A nanobody against a RidA family protein

A phenylalanine sits on an exposed strand of our target, a RidA family protein from Acidobacteriota. Our starting nanobody pairs with its backbone and rests side chains against its ring. Every structure and outcome here is computed, with no affinity measured.

The target sequence is: MTLRRITCLLLVLTFSIAANAGDRKFIVKPRSGDRKALPFSEAVLVGNTLYIAGHIGLDAKTDLPPASAEDEARLVMDGIKQTVESAGMSMDDVVSMQIFCTDLKLYDTFNAVYKIYFHGDFPARAFIGTDKLLRNGHYEVLGVAVKRSQ

The starting nanobody is: EVQLVESGGGLVQPGGSLRLSCAASGRTSSLYSMAWFRQAPGQEREFVAGINLKYGYILYADSVRGRFTNSRDNSKNTLYLQMNSLRAEDTAVYYCAADRDPYSHGGDYNEETSYWGQGTLVTVSS

Structure prediction before any mutation:
């Protein structure tokens, strides 16, 4: 095998690797007014892998958690769903989830809502107790989704 | 039928700004997403920015994040691309695209099944 053939093969391999590595897309949630972007993206799509930022459950009108922990869980999971769908994926593409919760007694309440969002196998998951979340919320959820080939 | 017409291209100096518009007409209620792509001579067409029409979420390619702003005016069925801090490498024909397929708005538009405009030329040169 000549040096020229090795160079051609390396060029092809380099092009394939570079195309995958440089292909990032940043998902930004719609904002009201002229506000500058927050110091995070709602998600980052790298090739087929979506890195989902932490979502909290706030009522859109009040910008506060609703009174019901069940309704708060729905807002969290709806936010995740909207982010995932905005990347061209579905909730069944989610492979990993981390749930931070300020009161572990809410485990069964959260699960009752959470499972409605998946129709296939559940993602890998941690459910973690924490002291406080922003806006006095009870849940913050982040995760990873992987799009299968179309 | 959906038709897309781009406008706002032109010649601008490095560091300057332009605002592109894409007017959508026809059966636009079936659209799930719209996006801007660009193609420089001898290059593959590349994704620039997109918008999910159901939720309003915006996607940006790495190369334009922080410099370009994607937005829309639902009352006029118009997608805008505000391009700031323009560079020579932004020189390209900019195309508007739209798609009905919810799985396309992650940037996976198709030349045969998606809707495409004719393009508007942006030249960044001193």
């Amino acid at each position: 095998m000549t040096l020229r053939r090795i160079t051609c093969l390396l060029l092809v391999l380099t092009f394939s690797i570079a195309a995958n590595a440089g292909d990032r897309k940043f998902i930004v949630k719609p904002r009201s007014g002229d506000r500058k972007a927050l110091p995070f993206s709602e998600a980052v799509l790298v090739g087929n892998t979506l890195y989902i930022a932490g979502h909290i459950g706030l009522d859109a009108k009040t910008d506060l958690p609703p009174a019901s922990a069940e309704d708060e869980a729905r807002l969290v999971m709806d936010g995740i769903k909207q982010t995932v769908e905005s990347a061209g994926m579905s909730m069944d593409d989610v492979v990993s989830m981390q749930i931070f919760c300020t009161d572990l007694k809410l485990y069964d309440t959260f699960n009752a809502v959470y499972k409605i969002y998946f129709h296939g196998d559940f993602p890998a998951r941690a459910f973690i107790g924490t002291d406080k979340l922003l806006r006095n919320g009870h849940y913050e959820v982040l995760g990873v989704a992987v799009k299968r080939s179309q | 039928e959906v038709q897309l017409v781009e406008s706002g291209g032109g010649l601008v100096q490095p560091g300057g700004s332009l605002r592109l518009s894409c007017a959508a007409s026809g059966r636009t209620s079936s659209l799930y997403s719209m996006a801007w792509f660009r193609q420089a001579p001898g290059q593959e067409r590349e994704f620039v920015a997109g918008i999910n029409l159901k939720y309003g979420y915006i996607l940006y390619a790495d190369s334009v994040r922080g410099r370009f702003t994607n937005s829309r005016d639902n009352s006029k069925n118009t997608l805008y691309l505000q391009m700031n801090s323009l560079r020579a490498e932004d020189t390209a024909v900019y195309y508007c695209a739209a798609d009905r397929d919810p799985y396309s708005h992650g940037g996976d538009y198709n030349e045969e099944t998606s809707y495409w405009g004719q393009g508007t030329l942006v030249t960044v040169s001193s």

Numbering runs sequentially along each chain, without an antibody scheme. The phenylalanine is the target's F26. The binder's I58, Y60 and D62 make backbone hydrogen bonds to the target's V28, F26 and R24, respectively. Nearby, the binder's CDR2 loop lies against the target helix carrying Q82, E85 and S86, while CDR3 reaches past the helix's end toward the target's K147.

We begin with two binder mutations, I to L at position 58 in CDR2 and G to S at position 107 in CDR3. The isoleucine pairs with the backbone of the target's V28, and the glycine grazes the target's K25. This variant is predicted to bind more tightly than the start and becomes the running best. Both contacts persist, while the binder's H105 moves from the target's S86 to its L45 and K147. That rearrangement may help, but we cannot credit either mutation alone.

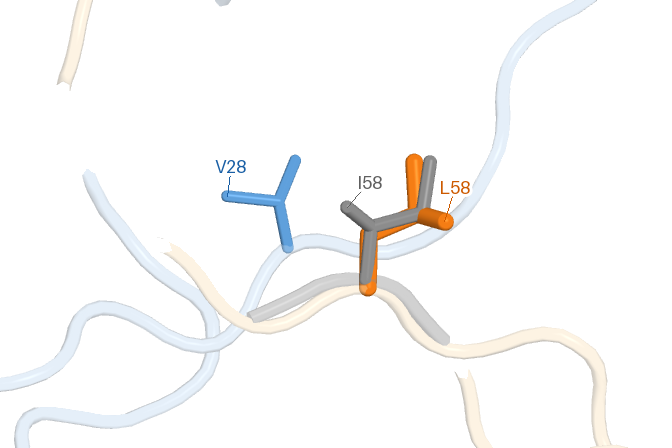
I to L at binder position 58 beside the target's V28, with the old side chain gray, the new one orange and the target blue. Each close-up shows one of several predicted models, with close polar atoms joined by dashes; the text follows the consensus of the predictions, so the two can differ.

Let's talk about Y to L at position 32, in the binder's CDR1, where the tyrosine brushes the target's E85. It hurts predicted binding, so we keep the tyrosine. Leucine makes no lasting contact, and the binder's Y103 and H105 lose their hydrogen bonds to the target's K147, despite new contacts near the helix's end. Perhaps the ring helps position CDR3.

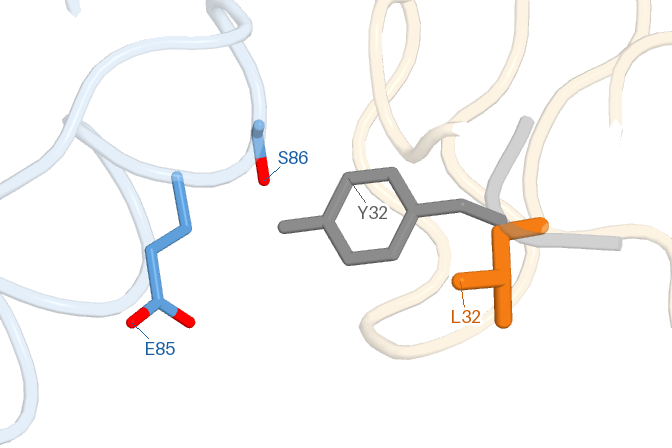
Y to L at binder position 32, with the target's E85 and S86.

Next comes S to G at position 104, a CDR3 serine lying lightly against the target's A87 and G88. This variant is predicted to bind less strongly, and we set it aside. The modelled nanobody shifts, leaving the glycine just touching the target's A37 and costing the binder's D62 its backbone bond to the target's R24. Glycine's flexibility may unsettle the loop here.

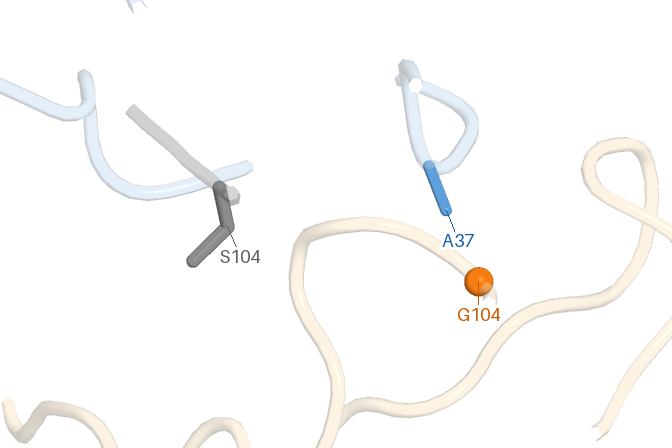
S to G at binder position 104, with the old binder laid onto the new pose and the target's A37 drawn.

Now take H to M at position 105. This CDR3 histidine rests against the target's L45 and K147 and hydrogen bonds to the lysine. The variant is expected to bind more tightly than the running best, and takes its place. Methionine gives up those contacts and settles against the target's S86. A flexible, uncharged chain may fit the helix's end more easily than a rigid ring.

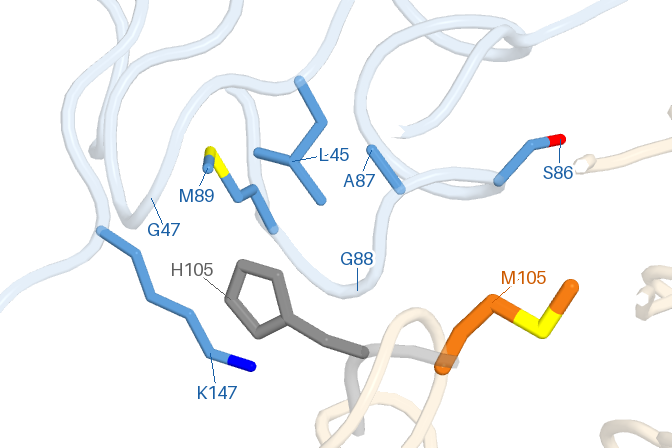
H to M at binder position 105, among target residues including L45, S86 and K147.

Let's consider Y to G at position 103 in CDR3. The tyrosine leans on the target's M89, and its backbone hydrogen bonds to the target's K147. Predicted binding is about unchanged, and the running best stands. Glycine loses the packing but keeps the hydrogen bond, which needs no side chain. The ring apparently adds little overall.

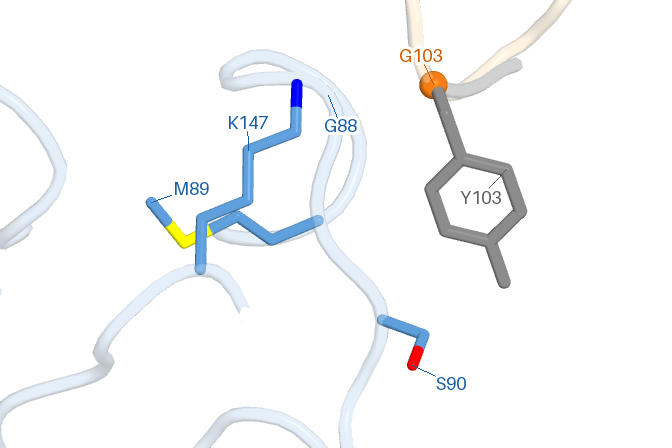
Y to G at binder position 103, with the target's G88, M89, S90 and K147.

The next design combines M to R at position 105 with G to M at position 106. The binder's methionine sits against the target's S86, and the binder's glycine skims the target's K25 and L45. This variant is expected to bind less strongly, and we drop it. The arginine hydrogen bonds to the target's N48 and the backbone of its G47, while the new methionine grazes S86. Positive charge near the target's K147 could be costly, though this pair cannot assign the blame.

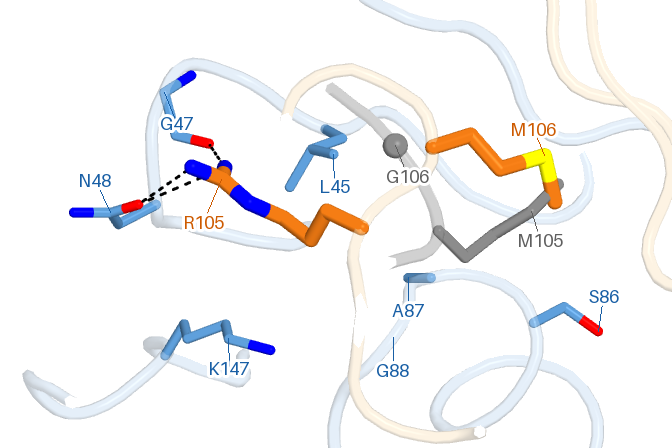
M to R at binder position 105 and G to M at 106, among target residues including G47, N48, S86 and K147.

We return to Y to L at position 32. In the current running best, this binder tyrosine hydrogen bonds to the backbone of the target's E85. The variant is predicted to bind far less tightly and is discarded. Again leucine finds no stable contact, being shorter and lacking a hydroxyl. The larger penalty may reflect the hydrogen bond now at stake.

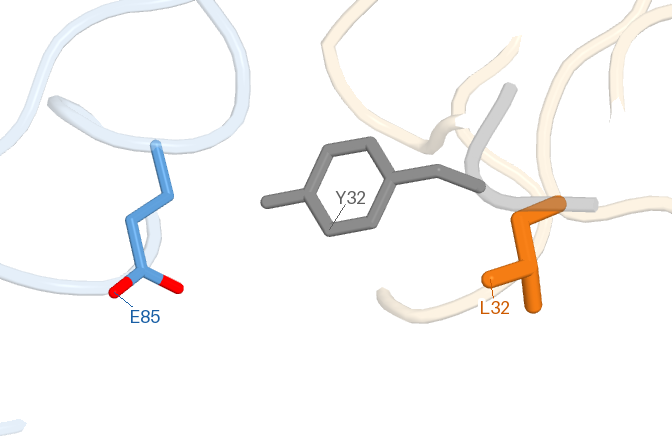
Y to L at binder position 32, beside the target's E85.

Let's look at M to S at position 105, replacing the binder side chain that rests on the target's S86. It makes little difference to computed binding, so methionine stays. Serine only brushes the target from E85 through G88, while the binder's S107 gains a hydrogen bond to the target's K25. That bond may compensate, or position 105 may simply not need a large greasy group.

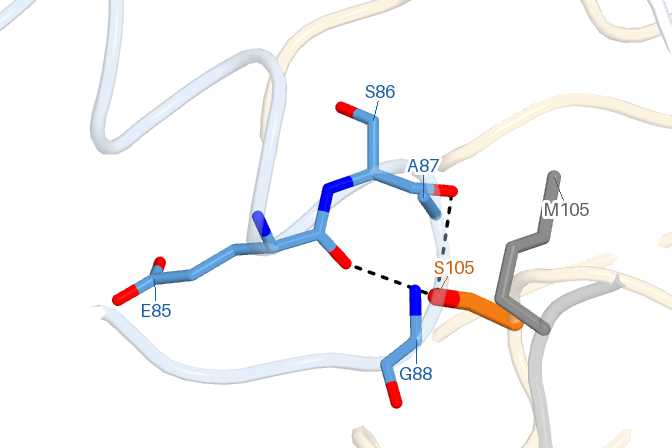
M to S at binder position 105, with the target's E85, S86, A87 and G88.

Now for Y to S at position 57, in CDR2. This tyrosine touches the target's I27, K29 and P30 on one side and its Q82, T83 and S86 on the other. The variant is predicted to bind much less strongly, and we keep the tyrosine. Serine hydrogen bonds to the target's S86 but loses all that packing. A broad ring seems suited to filling the space between strand and helix, and one polar contact is a poor exchange.

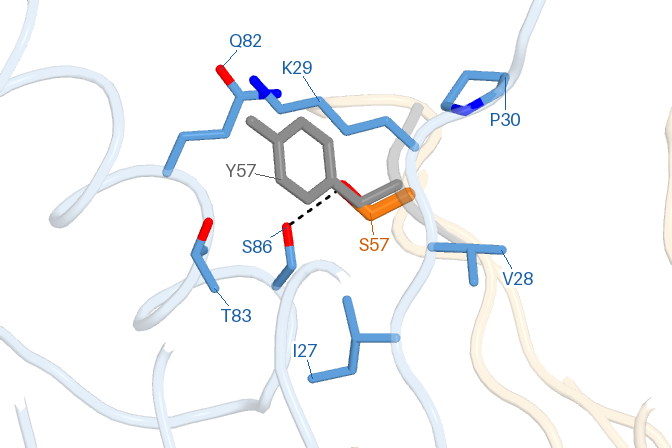
Y to S at binder position 57, among target residues including I27, P30, Q82 and S86.

Here is M to R at position 105 alone, again removing the binder methionine from the target's S86. This variant is expected to bind far less tightly than the running best, and is rejected. Arginine hydrogen bonds to the target's N48 and G47 backbone, and presses against its L45, A87, G88 and K147. So more contacts need not help. Since uncharged methionine and serine are both tolerated, the likely cost is confining a large positive group beside a lysine.

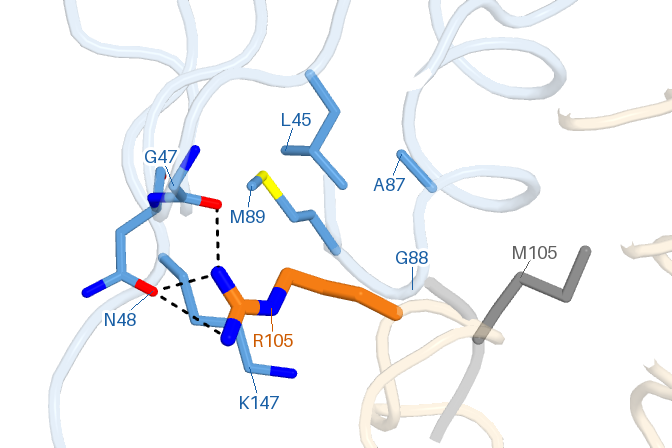
M to R at binder position 105, among target residues including L45, G47, N48 and K147.

Let's turn to G to V at position 56, a CDR2 glycine in glancing contact with the target's P30. It hurts predicted binding badly, so glycine stays. Valine touches that proline just as lightly, so the contacts offer no explanation. Possibly the turn between the binder's Y55 and Y57 needs backbone angles that a branched residue resists.

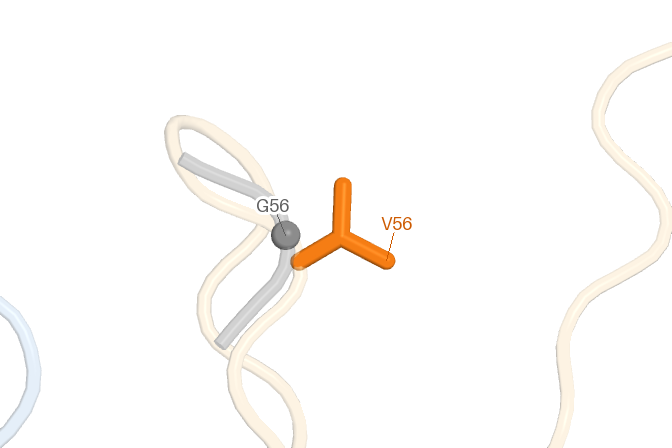
G to V at binder position 56, with no target residue close enough to be drawn.

Next we pair Y to G at position 103 with G to M at position 106. The binder's tyrosine contacts the target's M89 and, through its backbone, K147, while the glycine grazes the target's K25 and L45. This variant is predicted to bind more strongly, and it becomes the running best. The binder's G103 keeps the backbone bond, its M106 brushes the target's S86, and its M105 now packs against the target's L45 and K147. The mutation at 103 was neutral alone, which points to M106 or to the combination, perhaps acting by repositioning M105.

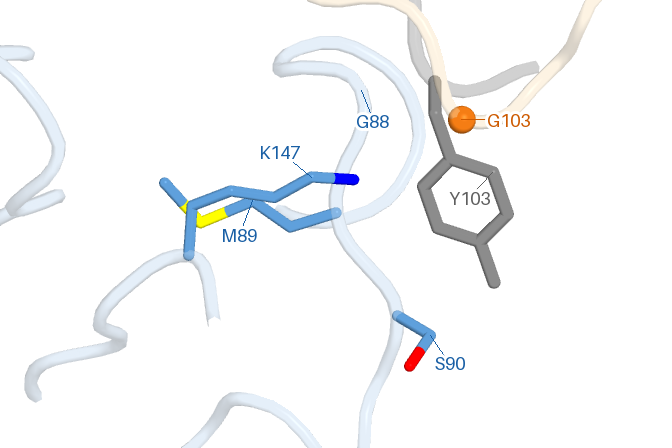
Y to G at binder position 103, with the target's G88, M89, S90 and K147.

Now take Y to A at position 32 with P to Y at position 102. Both original binder residues lightly touch the target's E85, and the CDR3 proline also grazes the target's G88. The variant is predicted to bind far less tightly, and we leave it behind. Alanine makes no lasting contact, and the new tyrosine touches no more than proline did. The binder's M106 moves onto the target's L45 and A87, while the binder's M105 loses L45 and K147. Losing either the CDR1 ring or proline's stiffness could disturb CDR3.

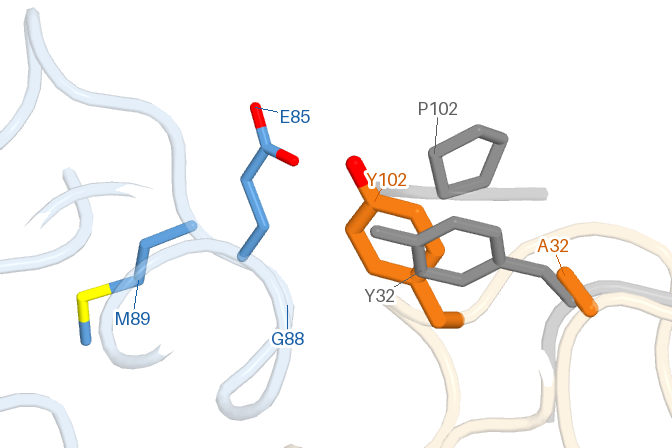
P to Y at binder position 102 and Y to A at 32, with the target's E85, G88 and M89.

Let's talk about Y to T at position 55 with Y to I at position 57. The binder's Y55 lies against the target's Q82 and E85, hydrogen bonding to the glutamate. The binder's Y57 spans strand and helix, now also reaching the target's E42. The pair severely hurts predicted binding and is dropped. The modelled placement is too uncertain for us to read new contacts. Smaller, branched side chains plausibly cannot cover the same surface, though we cannot separate their effects.

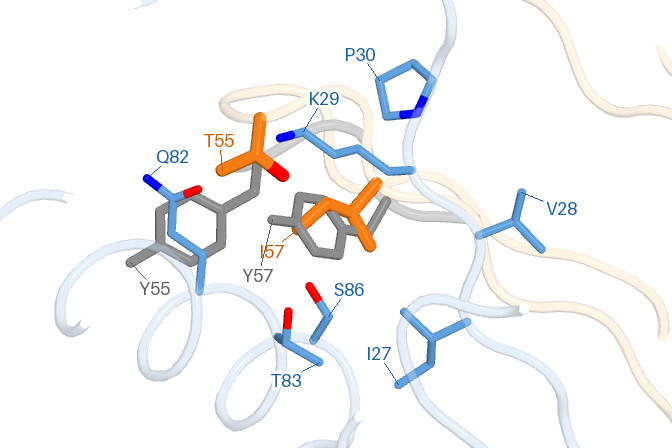
Y to I at binder position 57 and Y to T at 55, among target residues including I27, P30, Q82 and S86.

We move to S to V at position 104 and S to A at position 114, both in CDR3. The first serine skims the target's G88, and the second has no regular contact. This variant is expected to bind about as strongly, so the running best stands. Valine still skims G88, and alanine stays clear of the target. Neither hydroxyl seems essential, which suggests that glycine's earlier trouble at 104 came from flexibility.

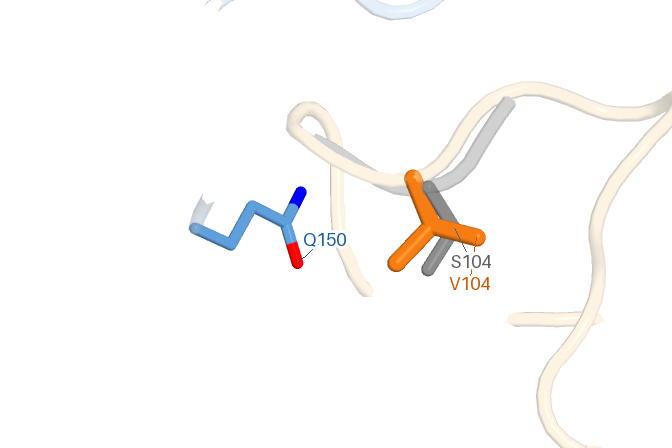
S to V at binder position 104, with the target's Q150.

The overall best therefore carries L58, G103, M105, M106 and S107. It is predicted to bind far better than the start, with a confidently modelled interface.

Its sequence is: EVQLVESGGGLVQPGGSLRLSCAASGRTSSLYSMAWFRQAPGQEREFVAGINLKYGYLLYADSVRGRFTNSRDNSKNTLYLQMNSLRAEDTAVYYCAADRDPGSMMSDYNEETSYWGQGTLVTVSS

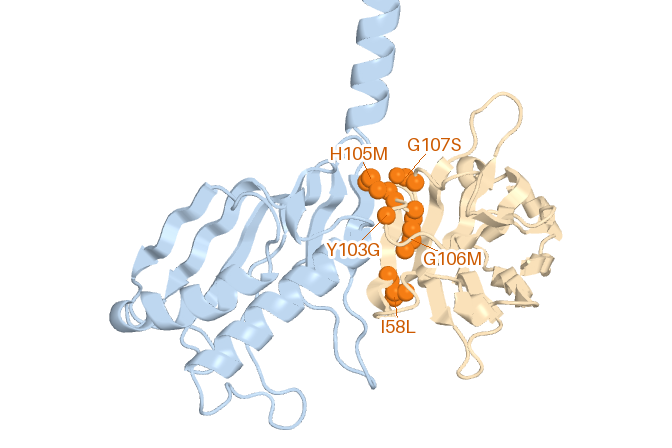
The final complex, with the target pale blue, the binder pale orange and side chains that differ from the start as orange spheres.

So what does this target want? The predictions favor a binder whose backbone at 58, 60 and 62 pairs with the target's exposed strand, with a salt bridge from the binder's D62 to the target's R24, although only 58 was varied there. They favor tyrosine at binder position 57 between strand and helix, glycine at 56, and tyrosine at 32 near the target's E85. Tyrosine at 55 also meets that glutamate, but was never tested alone.

In CDR3, they favor a backbone hydrogen bond from 103 to the target's K147 and an uncharged side chain at 105, with the best design combining glycine at 103 and methionines at 105 and 106. They argue against arginine at 105, glycine at 104, valine at 56, and smaller replacements for the tyrosines at 32 and 57.